Recognition of a Clostridium cytoskeletal protein by an antibody Fv

The surface covered by the antibody was a patch of strands and loops on a polymer-forming cytoskeletal protein from Clostridium sp. It comprised a loop of aromatic and charged residues, a group of aliphatic side chains on the strands, and a region of mixed acidic and basic residues.

Target sequence: MENKSDMKISGSGSISSGVYNDIKISGSGGILGDVDCNDIKISGSASCKGEIKANNLKVSGSSSFYKDVEVKEFLKIM

Starting Fv: VH: EVKLVESGGDLVKPGGSLKLSCAASGFEDMLLSRSWVRQTPDKRLEWVATIIINVSSTYYPDSVKGRFTISRDNAKNTLYLQIDSLKSEDTAIYFCARLTRDDNHYYWGQGTSVTVSS VL: DIVMTQSPATLSVTPGDRVSLSCRASQTTDGDYHWYQQKSHESPRLLIKFPTRRVSGIPSRFSGSGSGSDFTLSINSVEPEDVGVYYCQNEYDGKFTFGGGTKLEIK

Structure prediction before any mutation:
């Protein structure tokens, strides 16, 4: 089994393309490419330039999504 | 077997409106993005609208922004394109397409013809 | 805005010829580049993505190359069924731009 990293951005950092476990963005970060993850939570204003595949997605800010967003289990946009 | 079937194309006068439909069947996941692409009589292809369905983001080129509106009805698995204030330049075959980069989820319909003429 | 310029506009060949179709973007972007084929009375189909990766089911005579702003579609031995129009396409920040097309025809 492959180990997956958690990623946490609480400022204006960026997340590269990749496979992650959980992603959490609470600032104005960016997702620069395609991501595949378990849970992703965005409570800020992210710019998501790649495709997103996730089991669970929560969004409680004002984010931009430019490509496909595929959510397998739970999607909540507040 | 995924199928996209467009309808609603017609002959209209400049300034008129049409609503195009794209019915989808055989889709395993209706929550992905879909697009409208038109082909003008000179065979050029022009993208005119995209919706990223589950986050409800919409995108248009400047040439049609404010006149074209993409929308969906997930209960009927149907995508719409409302095209208003039609100009002669809007004459084209309008394709409904899924422009994903995934080999398994790339599809185009057969198109519906729109002619804008006096 | 990105402009995609294709050359030549028309390419007349004999079956078995090796051919190259050119596509140039007006600027380099972080975006993706793809090649489509459209046969008469059909919808476009994707041939090559990321401009070097052949889509499943596309014959090995088709190949893509290039980077930055200059891209080439090659057919190493043209077959009669390859007649049609070929388009390059940029995808960038939710926008899609097609080239003007290259018509491939048999002499």
């Amino acid at each position: 089994m492959e180990n997956k990293s958690d990623m946490k951005i609480s400022g204006s950092g960026s997340i590269s393309s990749g496979v992650y476990n959980d992603i959490k963005i609470s600032g104005s970060g960016g997702i620069l490419g395609d991501v595949d993850c378990n849970d992703i939570k965005i409570s800020g204003s992210a710019s998501c330039k790649g495709e997103i595949k996730a089991n669970n997605l929560k969004v409680s800010g004002s984010s931009s999504f430019y490509k496909d967003v595929e959510v397998k289990e739970f999607l909540k946009i507040m | 077997e995924v199928k996209l079937v467009e309808s609603g194309g017609d002959l209209v006068k400049p300034g008129g409106s049409l609503k195009l439909s794209c019915a989808a069947s055989g889709f395993e996941d209706m929550l992905l993005s879909r697009s409208w692409v038109r082909q003008t009589p000179d065979k050029r292809l022009e993208w005119v609208a995209t919706i990223i369905i589950n986050v409800s983001s919409t995108y248009y080129p400047d040439s049609v922004k404010g006149r074209f509106t993409i929308s969906r009805d997930n209960a009927k698995n149907t995508l719409y394109l409302q095209i208003d204030s039609l100009k002669s330049e809007d004459t084209a075959i309008y394709f409904c397409a899924r422009l994903t980069r995934d080999d398994n989820h790339y599809y185009w319909g057969q198109g519906t013809s729109v002619t804008v003429s006096s | 805005d990105i402009v995609m310029t294709q050359s030549p506009a028309t390419l007349s060949v004999t079956p078995g010829d090796r051919v190259s179709l050119s596509c140039r973007a007006s600027q380099t972007t972080d975006g993706d580049y793809h090649w489509y084929q459209q046969k008469s009375h059909e919808s476009p189909r994707l041939l090559i993505k990321f401009p070097t990766r052949r889509v499943s089911g596309i014959p090995s005579r088709f190949s893509g190359s290039g980077s930055g702003s200059d891209f080439t579609l090659s057919i190493n031995s043209v077959e009669p069924e390859d007649v049609g129009v070929y388009y390059c396409q940029n995808e960038y920040d939710g926008k899609f731009t097609f080239g003007g097309g290259t018509k491939l025809e048999i002499k």

All structures and statements about binding given here came from computation, not from experiment. Residues were numbered sequentially along each chain, without a standard antibody scheme.

In the starting model, heavy-chain CDR-H2 lay against target F65, Y66, K67, V69, L75 and I77, while CDR-H1 and CDR-H3 converged on target D68. Acidic light-chain residues paired with target K49 and K67. Each variant was made from, and compared with, the best design up to that point, called the parent.

Variant 1. The heavy-chain mutation Y59G was expected to reduce affinity. In the parent, this CDR-H2 tyrosine hydrogen-bonded to the backbone of target F65 and rested against target Y66. Glycine offered neither a polar side chain nor a packing surface, which probably accounted for the loss, although the variant could not be placed reliably on the target. The parent was retained.

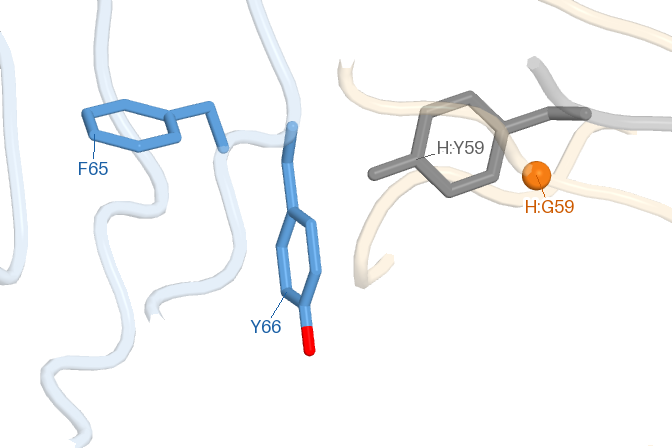
Heavy-chain Y59G beside target F65 and Y66, with the old side chain in gray, the new residue in orange and the target residues in blue. The close-ups each come from a single predicted structure, whose polar contacts are dashed; the description keeps to bonds found in a majority of the models.

Variant 2. Heavy-chain I52G, also in CDR-H2, was expected to give a much weaker binder and was discarded. The isoleucine had lain against target Y66 and K67, whose ring and long aliphatic stem both suit a hydrocarbon partner. No dependable binding geometry emerged with glycine. Removing the side chain may have left a gap in the interface and made the loop more flexible.

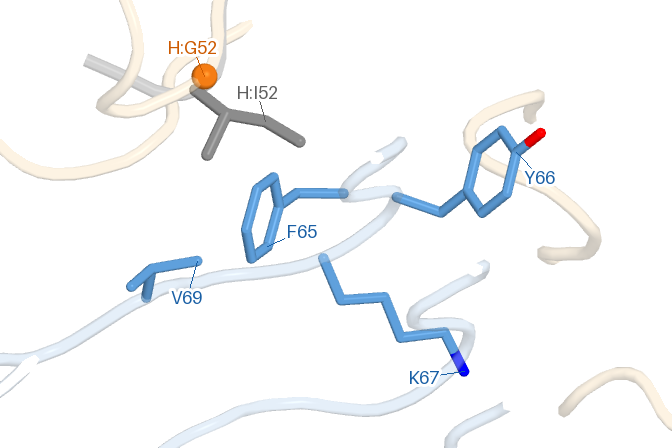
Heavy-chain I52G, laid onto the parent's pose, with target F65, Y66, K67 and V69.

Variant 3. With heavy-chain S33R in CDR-H1, the Fv was expected to be a weaker binder, so the serine stayed. It had formed hydrogen bonds to target D68 through both its backbone and its hydroxyl. Arginine can in principle pair with aspartate, but the modelled complex was too uncertain to show such a pair. The long side chain probably did not fit where serine approached so closely.

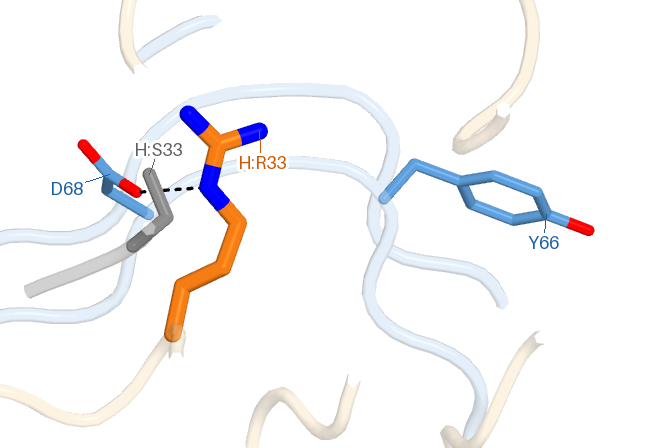
Heavy-chain S33R with target Y66 and D68.

Variant 4. Shortening the neighbouring CDR-H1 residue through heavy-chain L32V was expected to reduce affinity, and the mutation was dropped. Leucine had packed against target D68 and E70. Valine, shorter and branched nearer the backbone, may have failed to reach them, but the variant's position on the target remained unresolved.

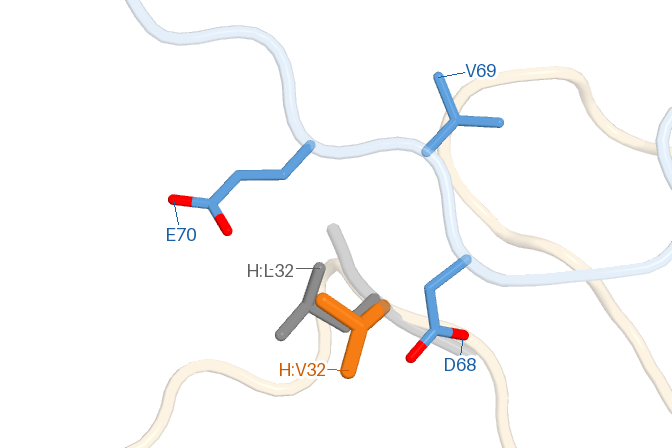
Heavy-chain L32V with target D68, V69 and E70.

Variant 5. Heavy-chain Y59I was expected to reduce affinity sharply, leaving the parent unchanged. Isoleucine could not reproduce the tyrosine's hydrogen bond to the target F65 backbone or present a flat ring to target Y66, and no trustworthy arrangement of the complex was found. Hydrophobic bulk alone therefore seemed insufficient here. The contacts did not explain why isoleucine cost more than glycine.

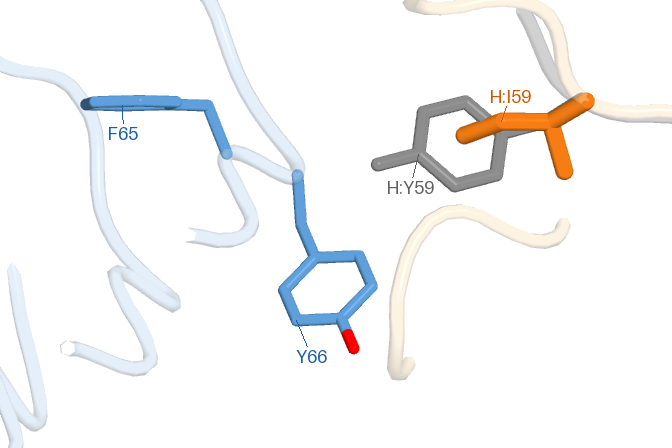
Heavy-chain Y59I, laid onto the parent's pose, with target F65 and Y66.

Variant 6. The charge reversal heavy-chain D102R, in CDR-H3, was expected to enhance affinity. The aspartate had made no lasting contact with the target. Arginine formed salt bridges with target D34, D36 and E51, packed against D34 and E51, and added a backbone hydrogen bond to E51. Matching this acidic cluster apparently outweighed the nearby positive charge of target K53. Meanwhile, heavy-chain R101 exchanged its salt bridge with target D34 for one with D68 and no longer sat close to the charge of target K67. This variant became the parent.

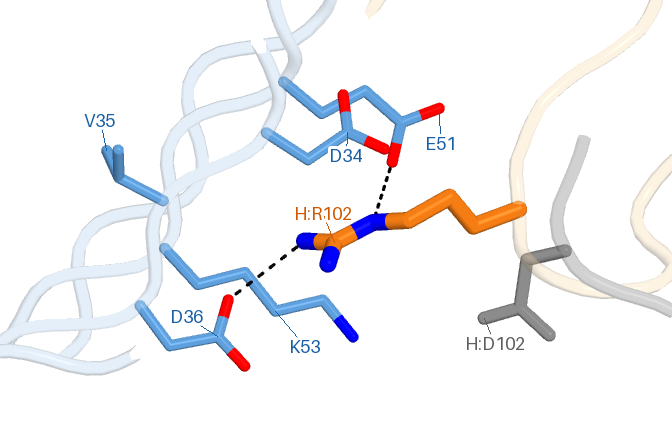
Heavy-chain D102R with target D34, V35, D36, E51 and K53.

Variant 7. Heavy-chain S33R, repeated on the new parent, was expected to produce a far weaker binder and was rejected. Serine had still held target D68 by backbone and side-chain hydrogen bonds, and arginine again left the binding mode uncertain. The added salt bridges in CDR-H3 evidently did not make this position more tolerant of a large residue.

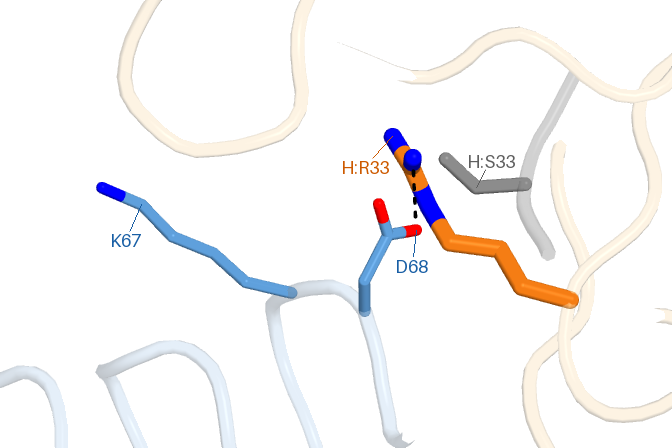
Heavy-chain S33R with target K67 and D68.

Variant 8. In CDR-L3, light-chain G94I was expected to reduce affinity greatly. The glycine had only grazed target Y66, and the isoleucine variant could not be positioned with confidence. A branched side chain may have crowded that ring, or the loop may have required a backbone conformation that favors glycine. The glycine was kept.

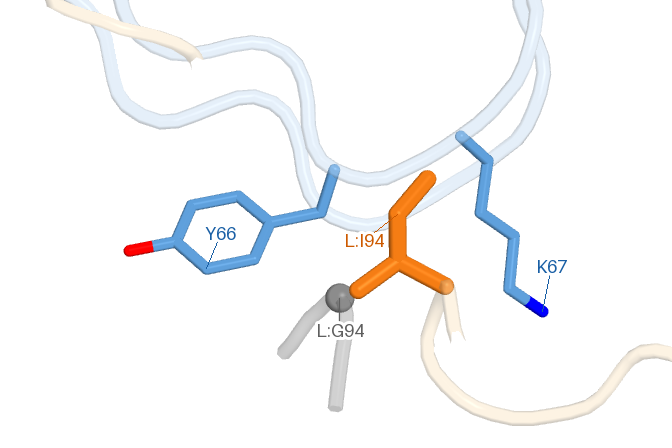
Light-chain G94I with target Y66 and K67.

Variant 9. A much weaker binder was expected from heavy-chain R98Q, which was not carried forward. This CDR-H3 arginine had formed a salt bridge with target D68, the same aspartate held by heavy-chain S33. Glutamine is polar but shorter and uncharged. Loss of the ion pair was the likely cause, though the variant yielded no reliable model of its contacts.

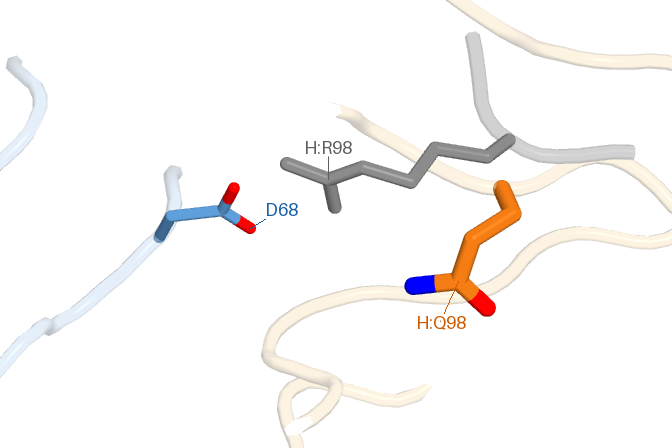
Heavy-chain R98Q, laid onto the parent's pose, with target D68.

Variant 10. Light-chain D93E, in CDR-L3, was expected to give a stronger binder. Aspartate had already formed a salt bridge with target K49. Glutamate preserved it and also packed against target K49 and Y66, suggesting that the extra methylene let the same charge sit more snugly on the surface. The mutation joined heavy-chain D102R in the parent.

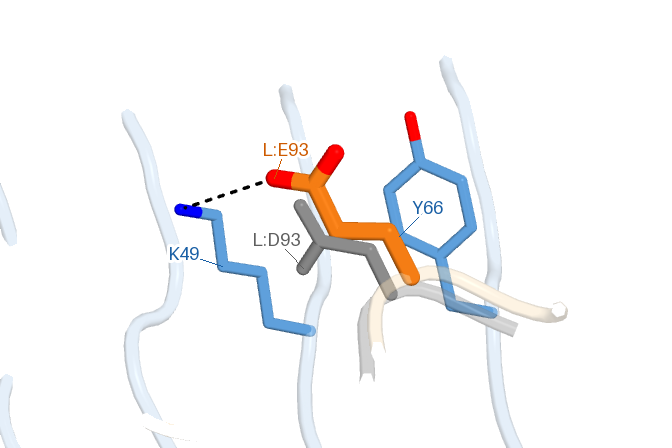
Light-chain D93E with target K49 and Y66.

Variant 11. The CDR-H2 mutation heavy-chain S57Q was expected to enhance affinity and was adopted. Whereas serine had scarcely reached target F65, glutamine hydrogen-bonded to the backbone of target S63 and F65 and lay against S64 and F65. Its length seemed to bring an amide within range of main-chain groups that the target loop left accessible.

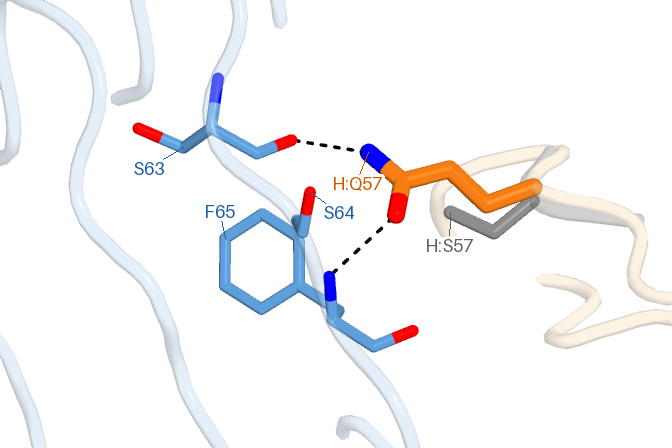
Heavy-chain S57Q with target S63, S64 and F65.

Variant 12. The reversion light-chain E93D was expected to reduce affinity. In this parent, glutamate no longer packed against target Y66 but still lay along target K49 and paired with its charge. Aspartate kept only the salt bridge. The comparison suggested that reach and packing mattered beyond charge alone, and glutamate remained.

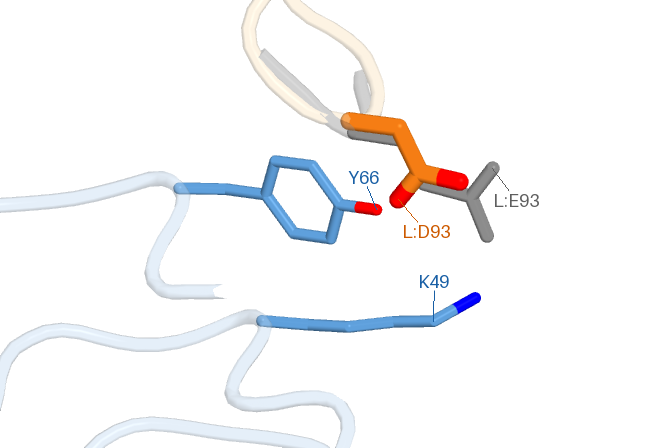
Light-chain E93D with target K49 and Y66.

Variant 13. With heavy-chain N54V in CDR-H2, the Fv was expected to be a stronger binder, and it became the parent. Asparagine had hydrogen-bonded to the backbone of target V69 while touching V69 and L75. Valine gave up the hydrogen bond and kept both packing partners. A nonpolar side chain probably suited this aliphatic patch better, since burying an amide carries a desolvation cost that a hydrogen bond may not repay.

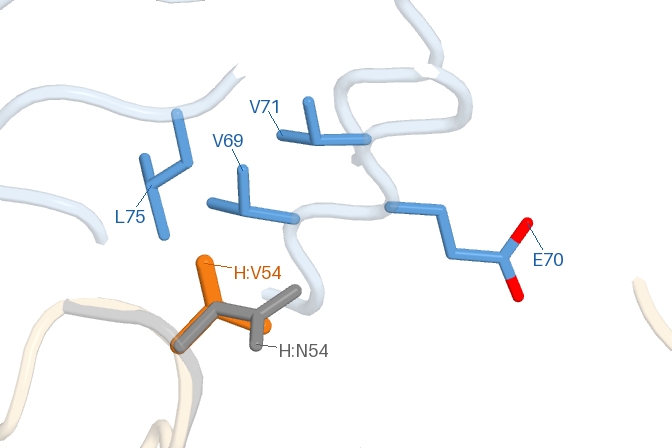
Heavy-chain N54V with target V69, E70, V71 and L75.

Variant 14. Heavy-chain Y59R was expected to yield a weaker binder. Arginine preserved the hydrogen bond to the target F65 backbone and the contact with Y66, but lacked the packing against F65 that tyrosine made in this parent. Light-chain E93 also lost its packing against target K49. The aromatic ring appeared to provide a fit that a flexible side chain could not, and tyrosine was retained.

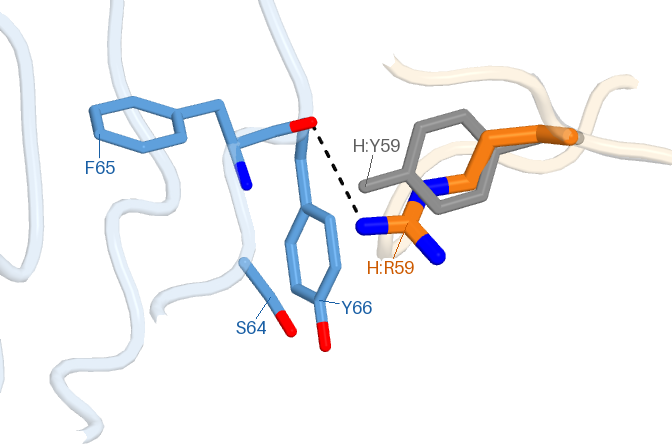
Heavy-chain Y59R with target S64, F65 and Y66.

Variant 15. Heavy-chain S33K was expected to reduce affinity severely and was set aside. Lysine kept the backbone hydrogen bond to target D68 but lost the one made by the serine hydroxyl, and formed no salt bridge in return. Heavy-chain R101 gained a salt bridge with target E51 but lost its packing on K67, and heavy-chain Y59 lost its packing on target F65. As with arginine, a long cation seemed to disturb a closely fitted site.

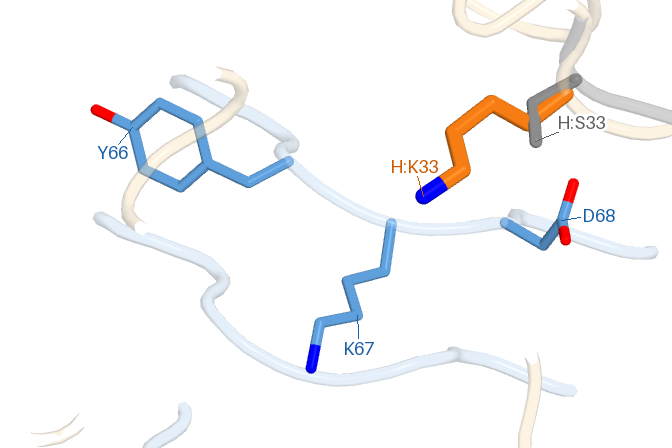
Heavy-chain S33K with target Y66, K67 and D68.

The best design was variant 13, which carried heavy-chain N54V, S57Q and D102R together with light-chain D93E. It was expected to be a much stronger binder than the starting Fv, and its interface was modelled with confidence.

Final Fv: VH: EVKLVESGGDLVKPGGSLKLSCAASGFEDMLLSRSWVRQTPDKRLEWVATIIIVVSQTYYPDSVKGRFTISRDNAKNTLYLQIDSLKSEDTAIYFCARLTRRDNHYYWGQGTSVTVSS VL: DIVMTQSPATLSVTPGDRVSLSCRASQTTDGDYHWYQQKSHESPRLLIKFPTRRVSGIPSRFSGSGSGSDFTLSINSVEPEDVGVYYCQNEYEGKFTFGGGTKLEIK

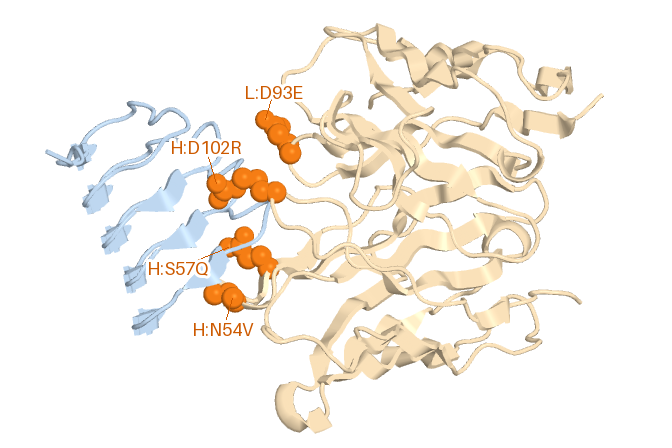
The whole final complex, with the target in pale blue, the Fv in pale orange and the side chains that differ from the start as orange spheres.

Overall, the predictions favored a binder built around the target loop from S63 to D68. Target D68 was best served by a small hydrogen-bonding serine at heavy-chain 33 and an arginine at heavy-chain 98. The rest of the loop favored tyrosine at heavy-chain 59, aliphatic bulk at heavy-chain 52, and an amide long enough to reach the target backbone at heavy-chain 57. Around this core, the preferred residues were a nonpolar valine at heavy-chain 54 against target V69 and L75, leucine at heavy-chain 32 against target E70, arginine at heavy-chain 102 facing target D34, D36 and E51, and glutamate at light-chain 93 beside target K49.

The predictions disfavored long basic side chains at heavy-chain 33, bulk at light-chain 94, loss of the charge at heavy-chain 98, and every tested replacement of heavy-chain Y59. Shorter side chains at heavy-chain 32 and 52 or light-chain 93 also fared poorly. The expected gains in affinity came from leaving the core intact while matching the surrounding residues to the target in charge, reach and polarity.